# Reshaping a nanobody against an ASCH domain protein

The target is an ASCH domain-containing protein from candidate division MSBL1. Its site includes the V38–S42 stretch, strand residues I57 and D59, the L109–D112 segment and a patch around S18 and K22.

Target sequence: MDRLFVPLKTEPFQWFRSGKKKWELRGISSQFNRDTVVPSRSVELRKGYNGESIWGIVDCVETFGSLESVVDNLDFRAIIPPTETRGGFLSRAKELLSGYDEFIAFRVLIEDKEK

Starting nanobody: QVQLQESGGGLVQAGGSLRLSCAASGNVEYIIFMGWYRQAPGKERELVASILFIDNTFYADSVKGRFTISRDNAKNTVYLQMNSLKPEDTAVYYCAAIVAVSERLRRGNGRAKRYWGQGTQVTVSS

This is the structural model for those sequences.
């Protein structure tokens, strides 16, 4: 099964688990681009590289030329739930995605596993 | 629950065509995507094509330009038109449907489940 591997720090992992976080935002790279992040693809959301996983499905994919355009088009609280303002989100995202000038956002539906 | 019924597989010579069909029944109003996967012996199952709306499609690089996915909205049926078939297209083809599992989220903000058909064999001979 072809899947997109998404390693996450503890907080973003928990935000996906609780449903507060809907979108993952990454700098465009060989791992994350329009050829690798496609609608209907399975997603493994993993806590770190060695922790537990929850599974999801890519619903929507958007690319952006700036973080400002991300907040103009997406609900930033669904990306980084603790951020309360546009400026707060931008400060946090610029720190996290330092060195990127193109961005990809994908919305993840959490998959219910069958036994 | 959603049930998927596949048809249209078979044996065909290289360069030929086949059309696969997959009819969905059950709780079909919550289907988000439908698509086709394939699995050759000893290989992992891979996504071939998927469709959300008539203009919102995805194709694996190996089938672009040769395969076309389409959807009949009235019948909750998805089709895979496979042209210019090659021996490497030989596989079991599985229909899949991605379904919103709860009313909490119908699109984009919720839980989903992938359902599979039984598979239909496609064999391309030289």
């Amino acid at each position: 099964m072809d899947r997109l591997f998404v390693p996450l720090k503890t907080e973003p992992f928990q935000w996906f688990r609780s449903g507060k976080k809907k979108w993952e935002l990454r700098g465009i790279s060989s791992q994350f681009n329009r050829d690798t992040v496609v609608p209907s693809r399975s997603v493994e959301l993993r806590k770190g590289y060695n922790g537990e996983s929850i599974w999801g499905i890519v619903d929507c994919v958007e690319t952006f030329g700036s973080l400002e355009s991300v907040v103009d088009n997406l609900d930033f609280r669904a990306i980084i739930p603790p951020t309360e303002t546009r400026g707060g989100f931008l400060s946090r995202a610029k720190e996290l995605l330092s060195g990127y000038d193109e961005f990809i956002a994908f919305r993840v539906l959490i998959e219910d596993k069958e036994k | 629950q959603v049930q998927l019924q596949e048809s249209g597989g078979g044996l065909v010579q290289a360069g030929g065509s086949l059309r696969l069909s997959c009819a969905a029944s059950g709780n079909v109003e919550y289907i988000i995507f439908m698509g086709w996967y394939r699995q050759a012996p000893g290989k992992e199952r891979e996504l071939v094509a998927s469709i959300l709306f008539i203009d919102n499609t995805f194709y694996a690089d190996s089938v672009k330009g040769r395969f076309t996915i389409s959807r009949d909205n009235a019948k909750n049926t998805v089709y895979l038109q496979m042209n210019s078939l090659k021996p490497e297209d030989t596989a079991v083809y599985y229909c899949a449907a991605i379904v919103a599992v709860s009313e909490r989220l119908r699109r984009g903000n919720g839980r989903a489940k992938r359902y599979w058909g039984q598979g239909t064999q496609v064999t391309v001979s030289s």

All structures and binding effects here are computed, not measured in a laboratory. Numbering is sequential along each chain, and residues below belong to the binder unless marked as the target's. CDR1, CDR2 and CDR3 are the nanobody's binding loops. Each trial modifies the current lead, initially the starting nanobody.

## A112R and K113T

Do A to R at position 112 and K to T at position 113 tighten the hold? Seemingly not; the predicted grip loosens.

In CDR3, A112 rests against target L109 and forms backbone hydrogen bonds with target I110 and D112, while K113 makes a salt bridge to target E114. The variant cannot be placed reliably. Bulky arginine may crowd the paired backbones.

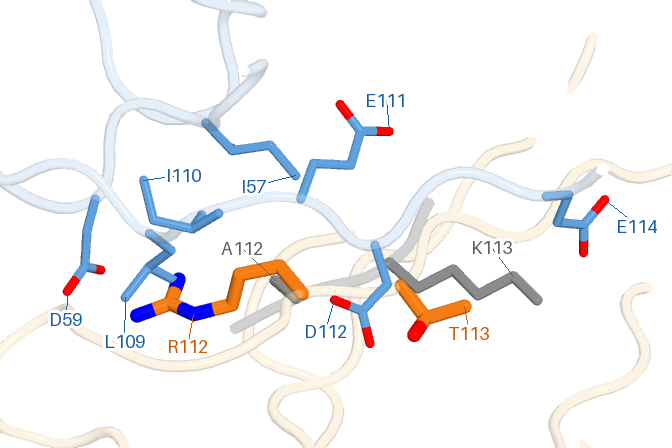
A112R and K113T overlaid on the earlier pose near target L109–D112 and E114, with old side chains gray, new ones orange and target residues blue. Here and below, any dashes link polar atoms that lie close in one sampled model; the text counts only contacts that most of the models share.

## N109D and R111L

Do N to D at position 109 and R to L at position 111 weaken binding? Yes, the variant is predicted to bind less well.

In the current lead's CDR3, N109 grazes target K22 and R111 forms a salt bridge with target D112. Leucine cannot keep that bridge, which may matter, though the variant's placement is uncertain.

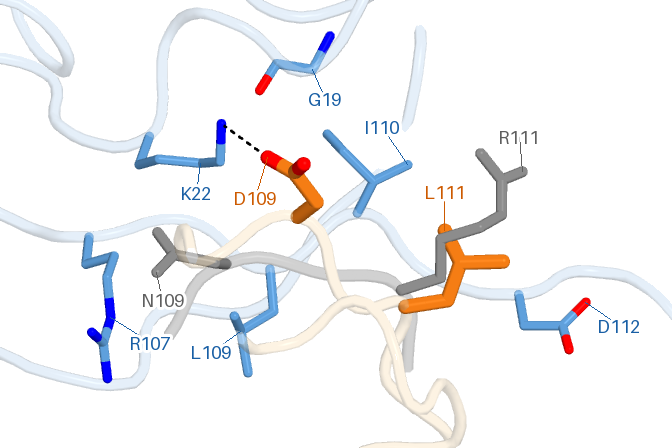
N109D and R111L near target G19, K22 and D112.

## G110D and R114E

Would G to D at position 110 and R to E at position 114 make the binder stick better? No, predicted binding worsens.

G110 pairs its backbone with target I110, and R114 hydrogen-bonds to target S42 and the target S40 backbone. No dependable arrangement emerges for this CDR3 variant, possibly because glutamate cannot donate hydrogen bonds as arginine does.

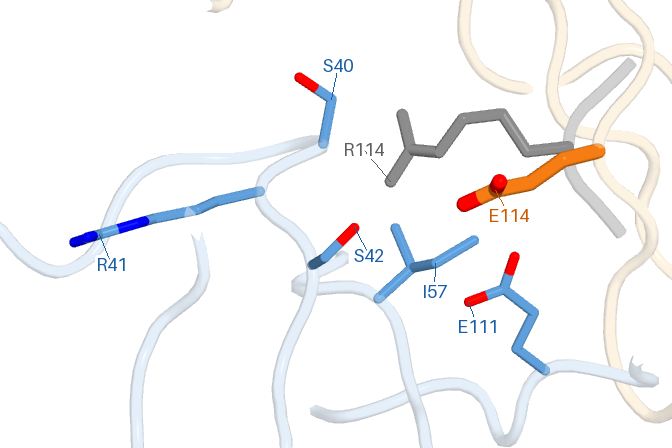
R114E overlaid on the earlier pose near target S40, S42 and I57.

## F33R, F58Y and G108D

How does affinity respond to F to R at position 33, F to Y at position 58 and G to D at position 108? Predicted affinity rises, and this becomes the current lead.

In CDR1, F33 touches target P39, S40 and D59, whereas R33 keeps only the proline contact. In CDR2, Y58 extends its packing from target V38 to P39. Position 108 still only brushes target K22. Framework Y37 and L47 gain contacts with target S40, and R114 with target I57, while W116 leaves target M1. Better seating around target V38–S40 may explain the gain, but no substitution is isolated.

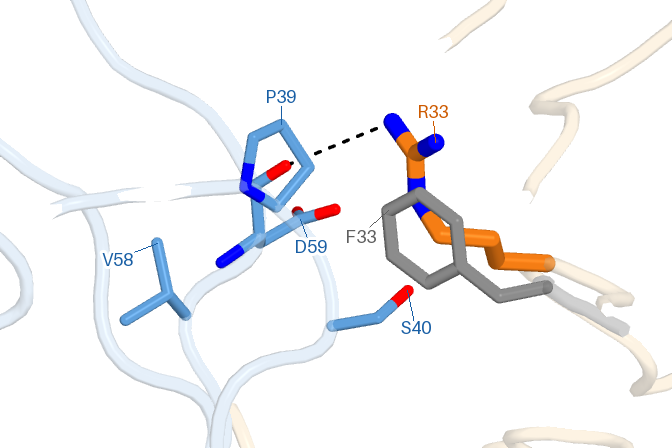
F33R beside target P39, S40 and D59.

## V101P and A112P

Do V to P at position 101 and A to P at position 112 give a tighter hold? Seemingly not; the predicted grip loosens greatly.

V101 leans on target D112, and A112 pairs with the target backbone. Proline lacks the backbone NH used in such pairing and may distort CDR3. The variant finds no convincing position.

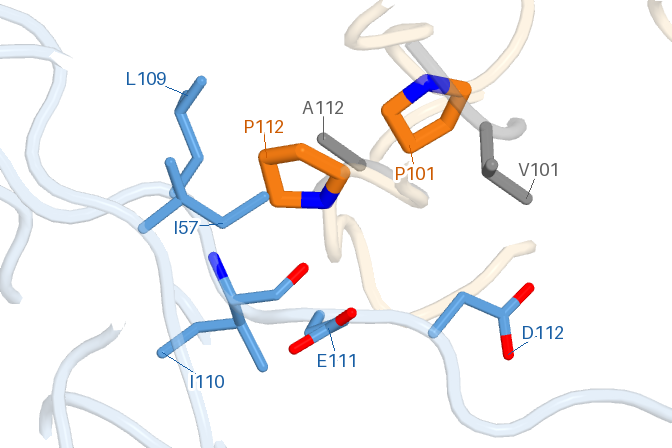
V101P and A112P overlaid on the earlier pose near target L109–D112.

## I32H, S102P and K113T

Is binding poorer with I to H at position 32, S to P at position 102 and K to T at position 113? No, it is predicted to be better, and all three are kept.

Where I32 only skims target D59, H32 packs against it and hydrogen-bonds to it. Neighbouring R33 adds a salt bridge there, so CDR1 plausibly suits this acid better. P102 makes no lasting contact, though E103 gains a bridge to target K22. The design improves despite losing the K113 bridge to target E114 and the G110 backbone bond.

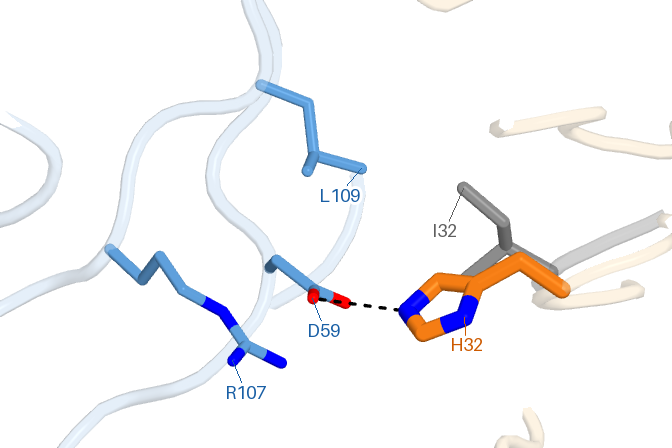
I32H beside target D59, R107 and L109.

## R33F, A112H and R114K

Would R to F at position 33, A to H at position 112 and R to K at position 114 improve sticking? No, predicted binding becomes far worse.

Phenylalanine cannot bridge to target D59, histidine may crowd the backbone pairing, and lysine offers fewer hydrogen-bond donors to target S40 and S42. Without a trustworthy placement, these remain possibilities.

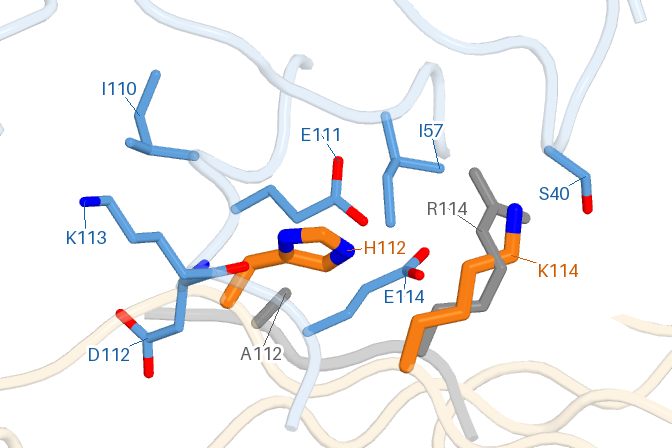
A112H and R114K overlaid on the earlier pose near target S40, I57 and I110.

## N56K and V101R

What follows from N to K at position 56 and V to R at position 101? Predicted affinity falls.

Neither original residue holds a steady contact. K56 in CDR2 gains a salt bridge to target E62, R101 stays unengaged, and E103 loses its bridge to target K22. A new charge pair does not guarantee a net gain.

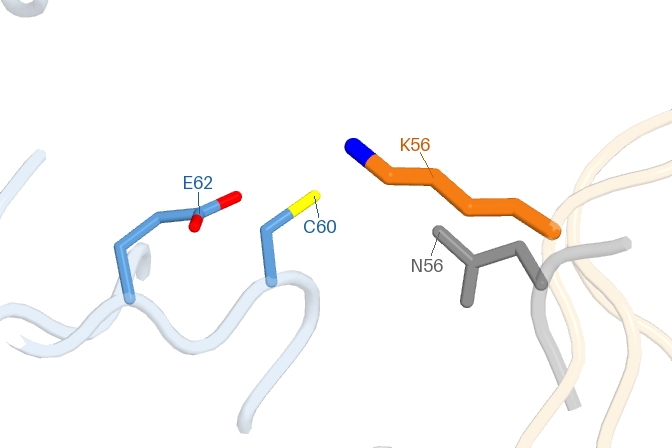
N56K near target C60 and E62.

## T57P and G110V

Do T to P at position 57 and G to V at position 110 strengthen the grip? Seemingly yes; it is predicted to tighten, and both join the current lead.

Position 57 in CDR2 has no persistent contact either way. V110 lightly brushes target L109 and I110, where glycine makes no steady contact, and the E103 bridge disappears. Contacts explain little here; stiffer loops might help.

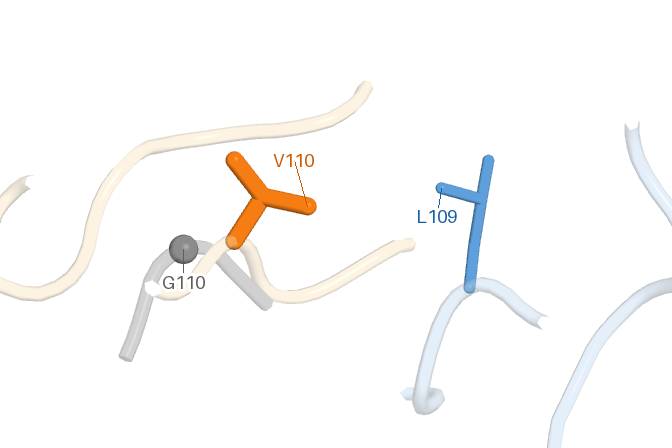
G110V beside target L109.

## N56K and R106D

Do N to K at position 56 and R to D at position 106 reduce binding? Yes, predicted binding is weaker.

Previously unengaged, position 56 now just grazes target E62. In CDR3, D106 loses arginine's faint touch on target S18. Such small contact changes leave the cause unclear.

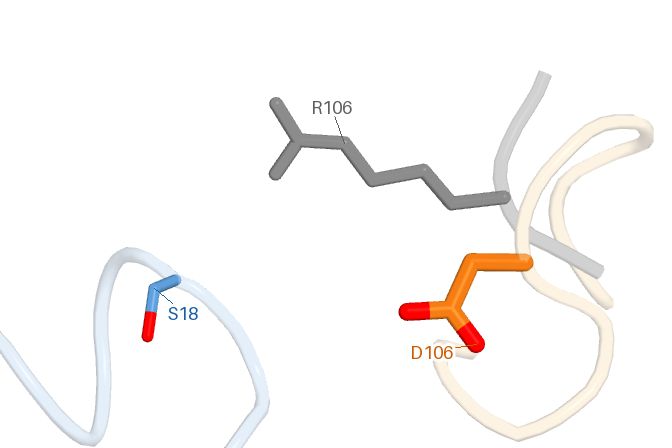
R106D near target S18.

## R33P, Y58F and I98L

Would you expect better sticking from R to P at position 33, Y to F at position 58 and I to L at position 98? No, modelled binding is much worse.

Proline cannot reproduce the R33 bonds to target D59. Phenylalanine removes a hydroxyl near target V38 and P39, and leucine reshapes a side chain lying against target S40 and I57. With no reliable placement, their effects cannot be separated.

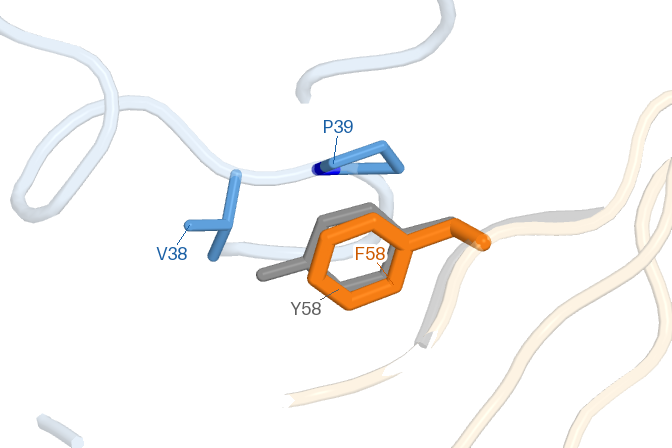
Y58F overlaid on the earlier pose beside target V38 and P39.

## N56K, V101R and R104G

Where does affinity go with N to K at position 56, V to R at position 101 and R to G at position 104? Predicted affinity falls.

None of these loop positions steadily touches the target before or after, so contacts do not explain the loss.

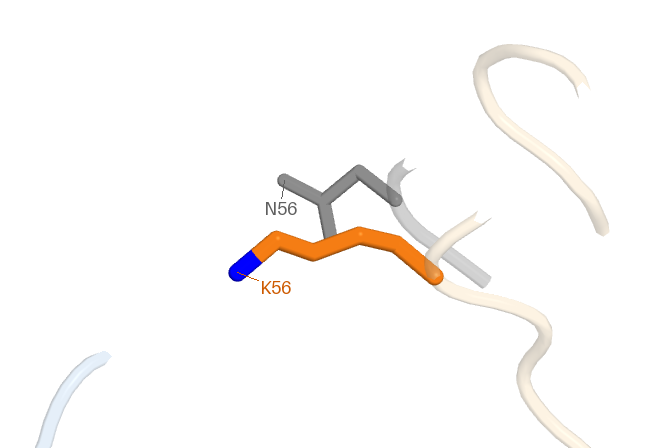
N56K, with no target residue close enough to draw.

## V28T and S50T

Do V to T at position 28 and S to T at position 50 make the hold firmer? Seemingly yes; the predicted grip tightens, and both are carried forward.

Position 28 in CDR1 stays out of contact. In CDR2, S50 only skims target P39 and S40, whereas T50 settles against the proline, plausibly through its extra methyl group. Y37 gains another hydrogen bond to target S40 as L47 loses its contact there.

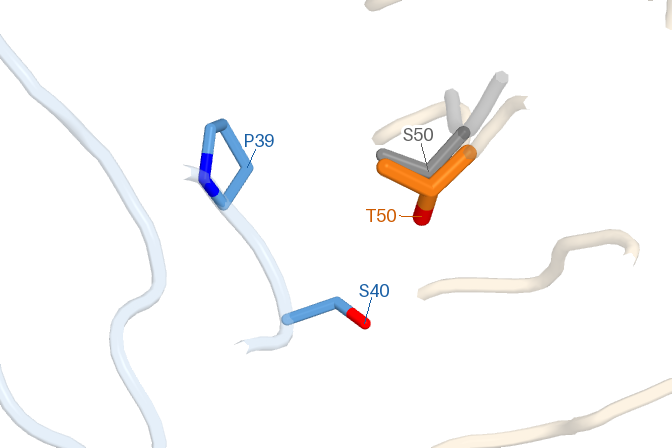
S50T beside target P39 and S40.

## R106E and R111E

Does binding suffer from R to E at position 106 and R to E at position 111? Yes, it is predicted to be far weaker.

In the current lead, R106 hydrogen-bonds to the target S18 backbone; E106 does not. Position 111 still touches target D112 but now puts acid beside acid, probably causing repulsion. N109 also loses its bonds to target S18 and K22.

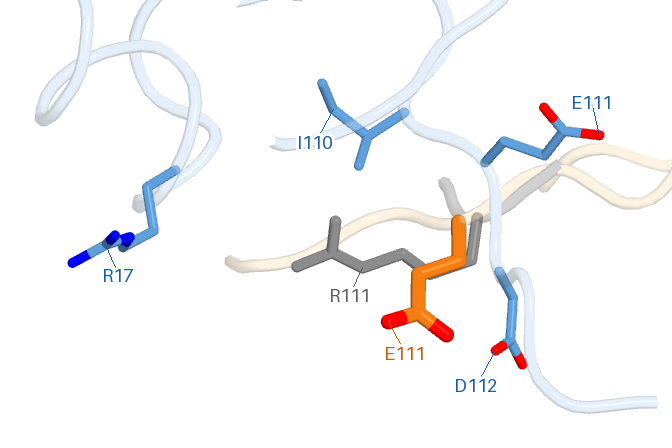
R111E near target R17, E111 and D112.

## T50S, I54G and R106D

Can T to S at position 50, I to G at position 54 and R to D at position 106 improve sticking? No, predicted binding worsens sharply.

Serine gives up firm packing against target P39, and Y37 loses one bond to target S40. The hydrogen bonds from positions 106 and 109 vanish, while position 54 remains unengaged. Weakening two patches together may explain the large drop.

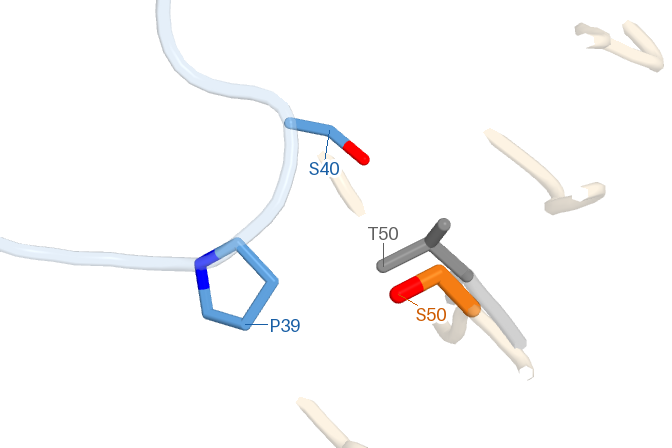
T50S beside target P39 and S40.

## V110I and R114W

How does affinity change with V to I at position 110 and R to W at position 114? Predicted affinity falls steeply.

Position 110 remains a marginal contact. W114 rests on target I57 but lacks arginine's bond to the target S40 backbone. T50, I98 and N109 each lose a contact too, suggesting that the bulky ring unseats the interface.

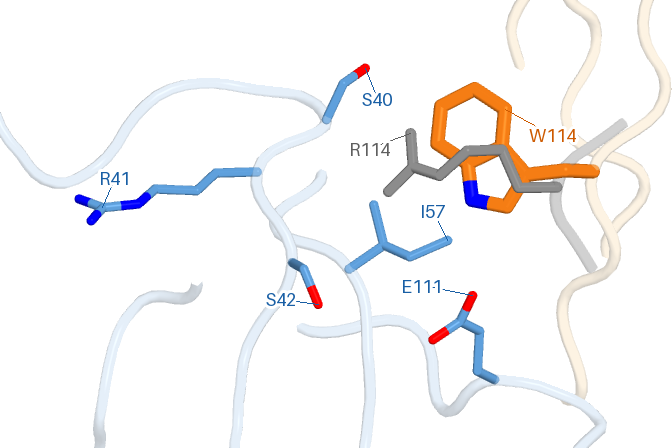
R114W near target S40, S42 and I57.

## The resulting design

The best design comes from the trial introducing T28 and T50. It also carries H32, R33, P57, Y58, P102, D108, V110 and T113. Its interface is confidently modelled, and it is predicted to bind far better than the start.

Final sequence: QVQLQESGGGLVQAGGSLRLSCAASGNTEYIHRMGWYRQAPGKERELVATILFIDNPYYADSVKGRFTISRDNAKNTVYLQMNSLKPEDTAVYYCAAIVAVPERLRRDNVRATRYWGQGTQVTVSS

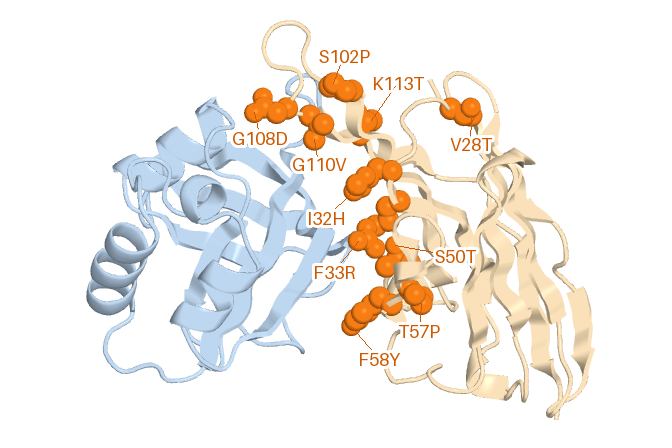
The final complex, with the target pale blue, the binder pale orange and substituted side chains as orange spheres.

## What this target wants

The predictions favor hydrogen-bond donors and positive charge facing target D59, supplied by H32 and R33. Around target V38–S40 and I57, they favor packing from T50, aromatic Y58 and aliphatic I98, with hydrogen bonds from Y37 and R114. In CDR3, they favor small A112 for backbone pairing, plus R106 and polar N109 at the target S18–K22 patch.

They disfavor variants with bulk or proline at 112, acids at 106 or 111, lysine at 56, or replacements for R33 or R114. Because every trial combines substitutions, each of these preferences remains an inference.